A single arginine stands among the phenylalanines, leucines and acidic side chains of a mostly helical patch on RecO, a DNA repair protein from Brachyspira pilosicoli. This patch is the site for a 78-residue helical minibinder. All structures and outcomes here are computed, and none has been tested by experiment.

Target sequence: MAVFYIRELLLYFAKDFDERYFILMDKTLYSLEENEKQNQDNLKYYINILLRAFEIKLLYIAGLSPLLDNCVLCERENANYYSINEGGLICNNCKINIKDATELDYNDIVFMKIIKHSSMLDIVKNNDIIKFYNNSISTIRDILQKSIYNHIHRELKSLKVLEEILFTDNNL

Starting binder: GFPKKYREALEEAYEKAKELLAGPATLETYRETIKVLRGAFRVEYDAVKDNPKNKEKAQELVDEIMDVAYPILLRTGL

Predicted starting complex, target first:
Amino acid sequence: MAVFYIRELLLYFAKDFDERYFILMDKTLYSLEENEKQNQDNLKYYINILLRAFEIKLLYIAGLSPLLDNCVLCERENANYYSINEGGLICNNCKINIKDATELDYNDIVFMKIIKHSSMLDIVKNNDIIKFYNNSISTIRDILQKSIYNHIHRELKSLKVLEEILFTDNNL
Amino acid sequence: GFPKKYREALEEAYEKAKELLAGPATLETYRETIKVLRGAFRVEYDAVKDNPKNKEKAQELVDEIMDVAYPILLRTGL
């Protein structure tokens, strides 16, 4: 299912020829192959993390990369709200005028930075990344999938099936 | 029209993927399925690169495999 989700997303993003989309898809699929060799006990958790990494890197190629350093409106440090419409972190002061701000904790921001900046294979080899699954994965998934929807305005046929496979985990 | 070389390559790959998914539910079988599908998506990419009109026909072929694959993937978690 993950493979077909990746393909379906790419069909809506890659409207013009841009080899970067294919390279990202190819690296992601290769990393899914390697994940089955290396992380057999945590297979579904790593698949979910790799999908979030694919989503954030897809947004990067499209020119919509999440801005995760300073407040995107005033450049103040220690911003901890995320606005999908503004495409990045918002400080507590600027949040007053932002209707779609979601509060992120420290782990949420660290997780987003890891998946934004790490290669797909480095994620597969990262033994510590699994700790973000229970606390941060749902929040970041919602942010990334809503950001994608705002760009492509399409409901994905594969997503409903994928959610049943990956997100019916009892520890959710 | 959709060029025969792309159609035959995609149909062969998707028939192989269906065969693998119908067989033993092992990590090796599912890794091999991902490898087969990665090759098929390269062919689809090349077809769309040559002529964007090929995108709709390539999607029809994917829809056919997905109707067969979804119940199996849902049951096995892949």

Each round makes one or more swaps in the parent, the best binder so far, and is compared with it.

## Round 1: E28K/D50E/R75K

E28 and D50 lie in the binder's helix 2, and R75 in helix 3. The starting binder cannot be reliably placed on RecO, so their original contacts are unknown.

The variant ranks higher and becomes the parent. It now has a defined position, although K28 only grazes the target's E36, and E50 and K75 make no lasting contact. These contacts do not explain the gain.

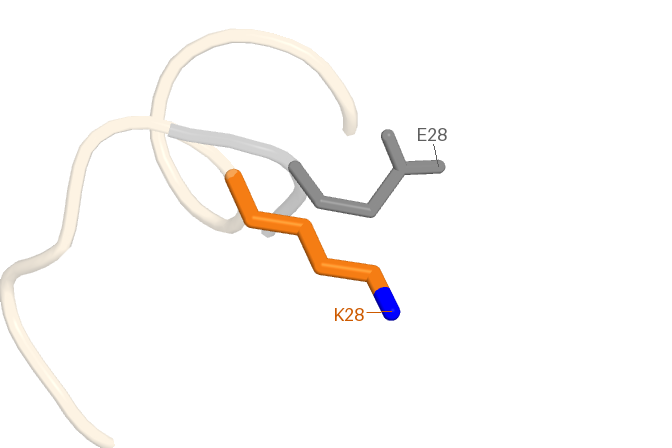
E28K, with the old side chain in gray and the new in orange; target residues, blue in the close-ups, are too distant to appear here. Each close-up shows one of several predicted models, with close polar atoms joined by dashes; some don't hold up in repeat predictions, and the text doesn't count them.

## Round 2: R38M/M66W

The binder's R38, in helix 2, forms salt bridges with the target's D26 and E33 and lies against its L29 and Y30. M66, in helix 3, rests on the target's F4.

The result is a large predicted loss, and the parent stays. The variant has no dependable placement. Methionine cannot pair with the acids, and tryptophan may crowd F4; either could be responsible.

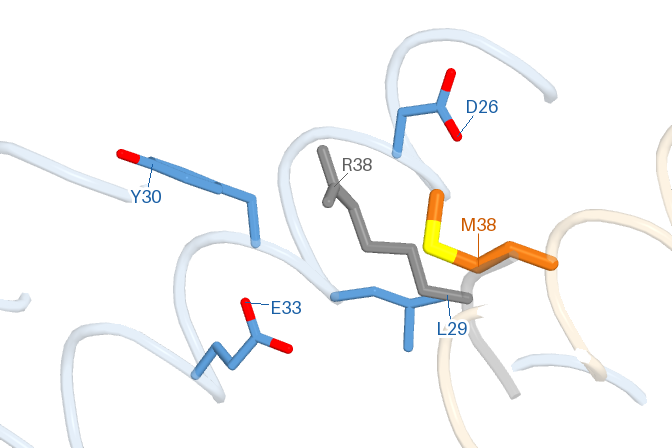
R38M beside the target's D26, L29, Y30 and E33.

## Round 3: F41G/I65F/L78I

F41, in the binder's helix 2, nestles among the target's V3, R7, M25 and L29. I65, in helix 3, meets the target's F4, while the terminal L78 brushes its M1 and I165.

Predicted affinity falls sharply, and the swaps are dropped. The binder's position becomes uncertain. Glycine removes a well-surrounded ring and tends to weaken helices, making F41G the likeliest cause, though it is not tested alone.

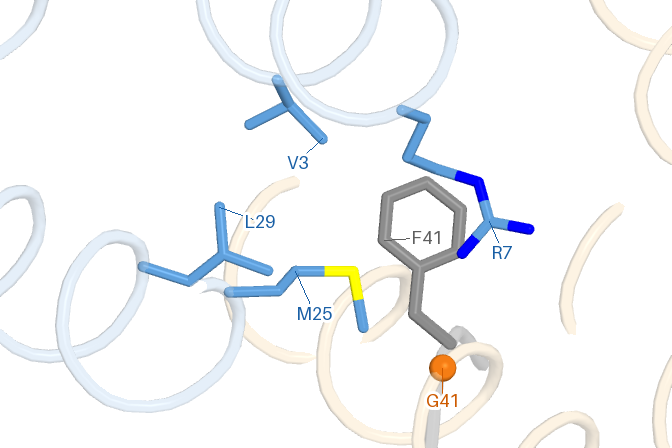
F41G with the target's V3, R7, M25 and L29.

## Round 4: R38H/Y45I/Q59W

The binder's R38 bridges the target's D26 and E33. Y45, further along helix 2, lies against the target's F17 and F22, and Q59, in helix 3, hydrogen-bonds to its R7.

This combination is computed to be unfavorable and is set aside. No reliable complex emerges. Each swap plausibly costs something: histidine is short and mostly neutral, isoleucine has no ring to offer the phenylalanines, and tryptophan lacks glutamine's hydrogen-bond acceptor.

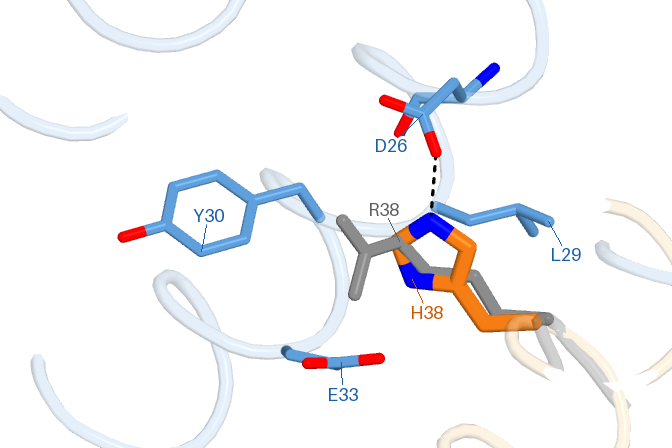
R38H near the target's D26, L29, Y30 and E33.

## Round 5: R31E/F41R/E44Y

All three positions are in the binder's helix 2. R31 forms a salt bridge with the target's E36, despite also lying against its like-charged K37. F41 covers the hydrophobic patch around the target's V3 and L29, and E44 pairs with its R7.

The variant ranks far lower and is discarded. Its placement is unresolved. Likely problems include an acid facing E36, a positive charge in the hydrophobic patch and a bulky ring beside R7, but their effects cannot be separated.

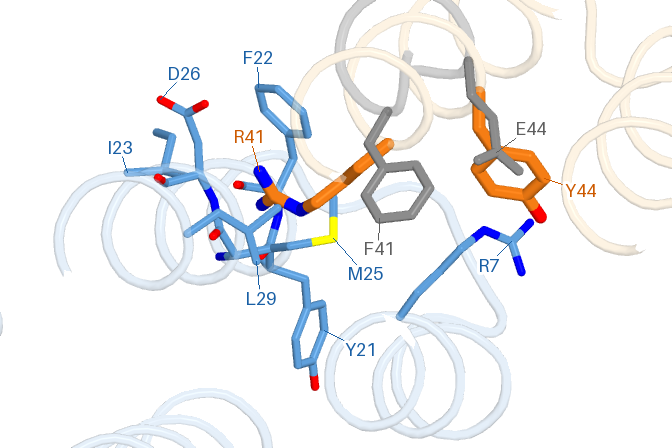
F41R/E44Y laid onto the parent's pose, with target residues including R7, F22, M25, D26 and L29.

## Round 6: R31H/R38N/K55I

The binder's R31 pairs with the target's E36, and R38 with its D26 and E33. K55, in helix 3, hydrogen-bonds to the backbone of the target's A14.

Predicted affinity falls, so the parent is kept. Again the binder cannot be placed with confidence. Losing both arginines probably leaves the target's acidic stretch without partners, and isoleucine cannot make the lysine's hydrogen bond.

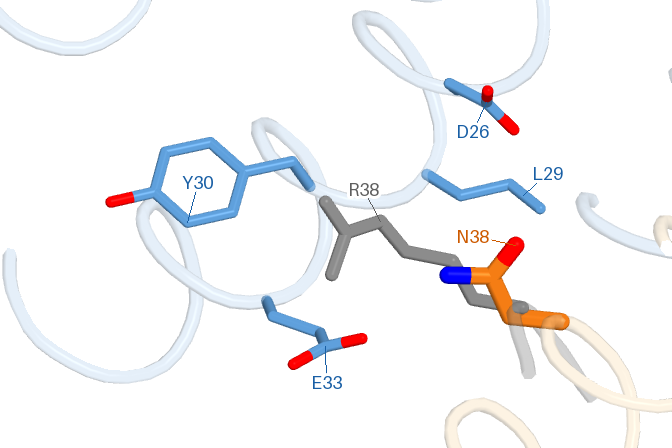
R38N alongside the target's D26, L29, Y30 and E33.

## Round 7: Y30K/V62Q

The binder's Y30, in helix 2, touches the target's E36, L43 and I47. V62, in helix 3, sits against the target's R7.

The ranking is essentially unchanged, and the swaps are not kept. K30 forms a salt bridge with the target's E36, while Q62 meets its F4 and hydrogen-bonds to R7. The binder shifts, so that its R42 pairs with the target's E19 and its Y45 reaches L10 and A14, but its R38 loses the target's Y30 and E33, and its R31 stops lying against E36. Gains and losses appear to cancel.

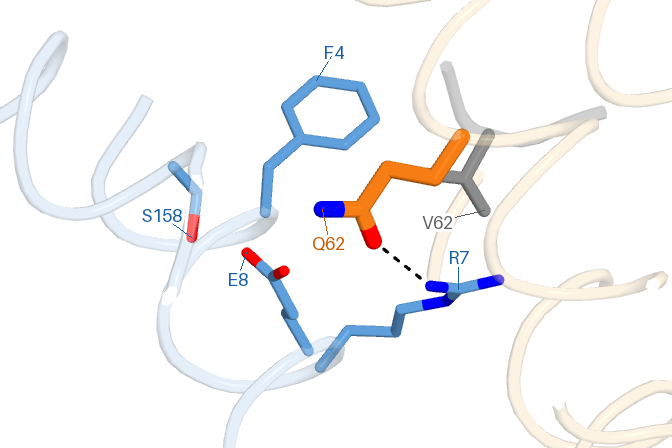
V62Q, with the old binder laid onto the new pose, near the target's F4, R7, E8 and S158.

## Round 8: R38W

This swap replaces only the binder's R38, which spans the target's L29 and Y30 and pairs with D26 and E33.

It is a predicted loss and is not carried forward. The variant finds no well-defined position. Tryptophan offers ample nonpolar surface but no charge, which suggests that this spot needs arginine's reach and positive tip. That also fits the poorer variants carrying methionine, histidine or asparagine here.

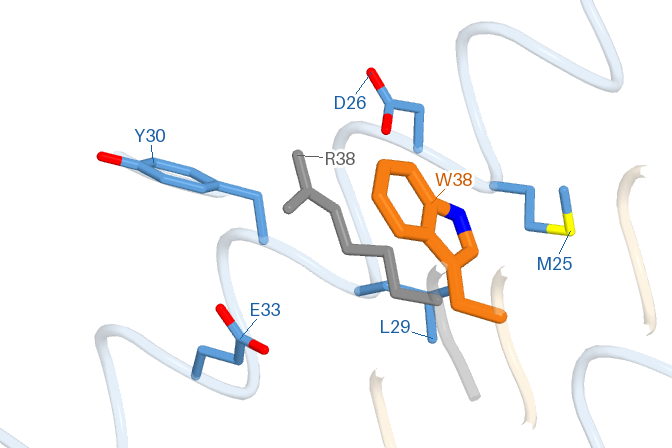
R38W among the target's M25, D26, L29, Y30 and E33.

## Round 9: E44D

The binder's E44 forms a salt bridge with the target's R7. Aspartate has the same charge and is one carbon shorter.

The swap is computed to be favorable, giving a new parent. D44 keeps the salt bridge, and the binder's Q59 now touches the target's L11. A smaller side chain may let the binder settle more comfortably around R7.

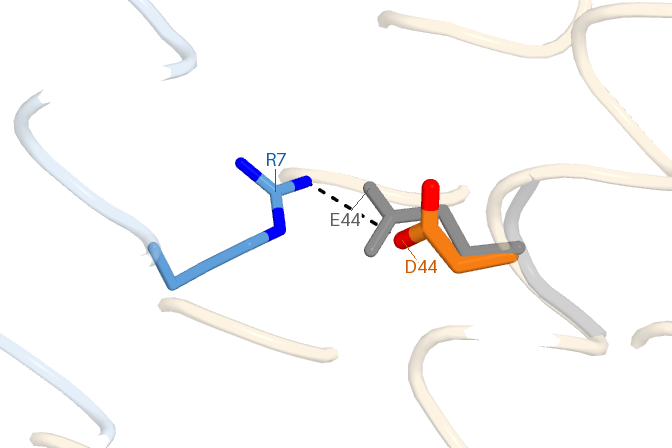
E44D next to the target's R7.

## Round 10: L37M/V43T/L74K

L37, in the binder's helix 2, contacts the target's V3 and F4, while V43 has no consistent partner. L74, in helix 3, leans on the target's V161 and E164.

Predicted affinity rises sharply, and this variant takes over as parent. M37 touches the target's V3, K74 meets its M1, and T43 stays off the interface. The binder's M66, L73 and L78 gain contacts with the target's R7, V3 and L43 respectively, while I34 leaves V3 and Q59 leaves R7 and L11. Helix 3 and the tail seem to seat better around the target's N-terminus, though no single swap can be credited.

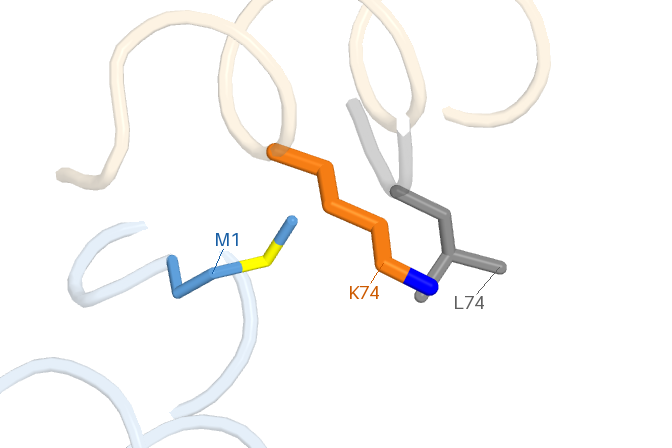
L74K beside the target's M1, with the old binder laid onto the new pose.

## Round 11: M37L/K74L/T76I

The binder's M37 touches the target's V3, and K74 its M1; both return to leucine. T76, in helix 3, has no regular contact.

This set ranks far lower, leaving the parent in place. L37 meets the target's F4, L74 its I165, and I76 skims its K44. The binder's I34, F41 and D44 gain contacts, but R31, Y45 and M66 stop resting on the target's E36, E19 and R7 respectively. The result suggests that M37, K74 or both contribute to the previous gain, although T76I could also do harm.

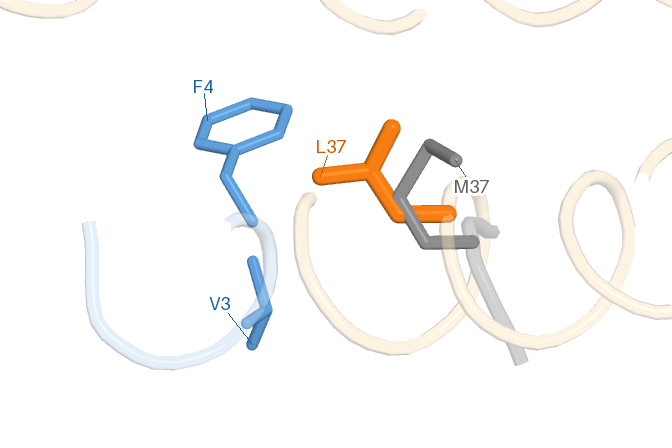
M37L with the target's V3 and F4.

## Round 12: D44S/P71D

The binder's D44 pairs with the target's R7. P71 lies within helix 3 and makes no sustained contact with RecO.

The pair is a predicted gain and is carried forward. Neither new residue holds a contact, but the binder's D63 takes over the salt bridge to R7. Its I34 and M37 regain the target's V3 and F4 respectively, while L73 leaves V3. Position 44 may benefit more from being small than from being charged, and removing proline may steady helix 3; either could account for the gain.

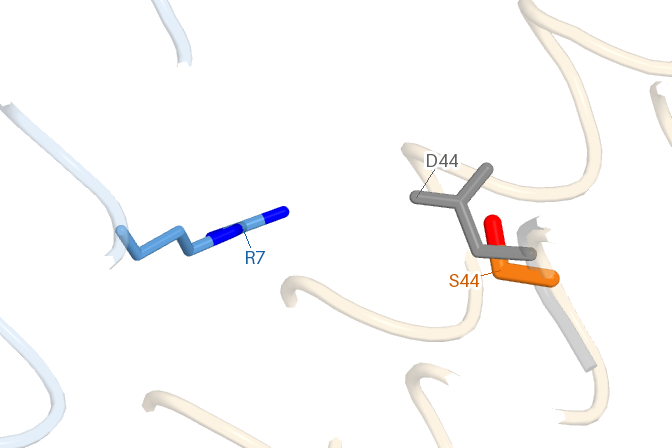
D44S near the target's R7.

## Round 13: L21A/L78Q

L21, in the binder's helix 1, is off the interface. L78 now lies against the target's L43 and K44 and makes a backbone-to-backbone hydrogen bond with its M1.

The swaps are computed to be strongly unfavorable and are dropped. Q78 only brushes the target's M1, A2, K44 and I165, without that hydrogen bond. The binder's K74 picks up M1, while I34 loses V3. Polar glutamine probably anchors the tail poorly, though A21, still away from the target, could weaken the binder's own fold.

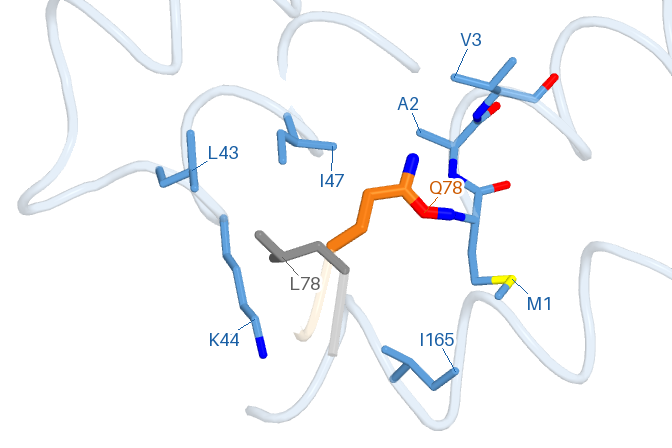
L78Q among target residues including M1, A2, L43, K44 and I165.

## Round 14: R42H

R42, in the binder's helix 2, rests against the target's F22.

Predicted affinity holds about level, and the parent is retained. H42 makes the same contact. Both side chains offer a flat face to a ring, so charge seems to matter little here.

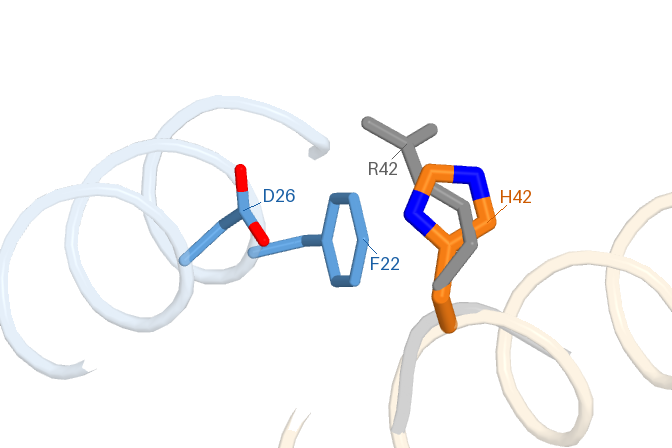
R42H with the target's F22 and D26.

## Round 15: M37F

The binder's M37 fits against the target's V3 and F4.

The variant ranks lower and is not kept. F37 touches the same residues and the binder's K74 reaches the target's M1, but its I34 loses V3 and its R38 no longer lies snugly against D26. The rigid ring probably displaces neighbors that flexible methionine accommodates.

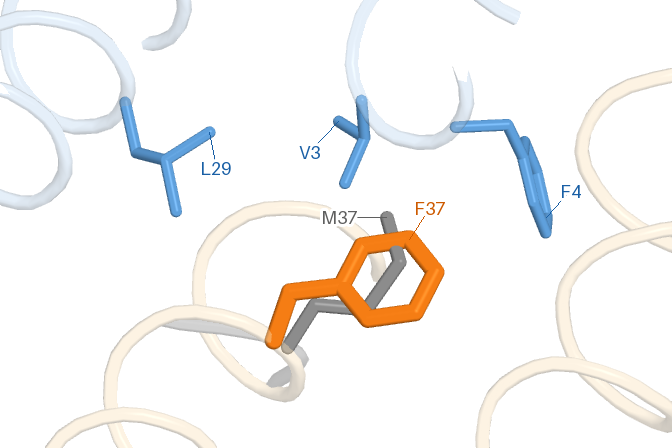
M37F beside the target's V3, F4 and L29.

## What the predictions favor

The best design comes from round 12 and carries E28K/L37M/V43T/E44S/D50E/P71D/L74K/R75K. It ranks far above the start, with a confidently modelled interface.

Final binder: GFPKKYREALEEAYEKAKELLAGPATLKTYRETIKVMRGAFRTSYDAVKENPKNKEKAQELVDEIMDVAYDILKKTGL

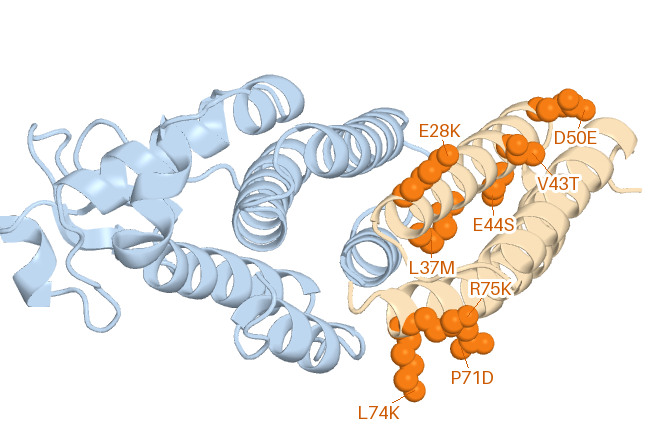
The final complex, with the target in pale blue, the binder in pale orange and side chains that differ from the start as orange spheres.

The predictions favor a binder whose helix 2 lays hydrophobic side chains along the site: I34, M37 and F41 over the target's V3, F4, M25 and L29, and Y45 and V48 by its F17. Flexible methionine suits position 37 better than phenylalanine. Long, positive side chains belong opposite the target's acids, with R38 facing D26 and E33, and R31 facing E36. Position 42 accepts arginine or histidine against the target's F22.

From helix 3, M66, Y70 and L73 cover the target's F4, and D63 pairs with its R7 while the binder's position 44 stays small. The terminal L78 holds the tail against the target's M1, L43 and K44. Lysine at the binder's position 74 accompanies the large predicted gain, but has no steady contact in the final complex.

The clearest things to avoid, each tested alone, are tryptophan at the binder's position 38 and phenylalanine at 37. On the weaker evidence of combined swaps, the predictions also disfavor other neutral residues at 38, losing the ring at 41 or 45, removing the positive charge at 31, and making 78 polar.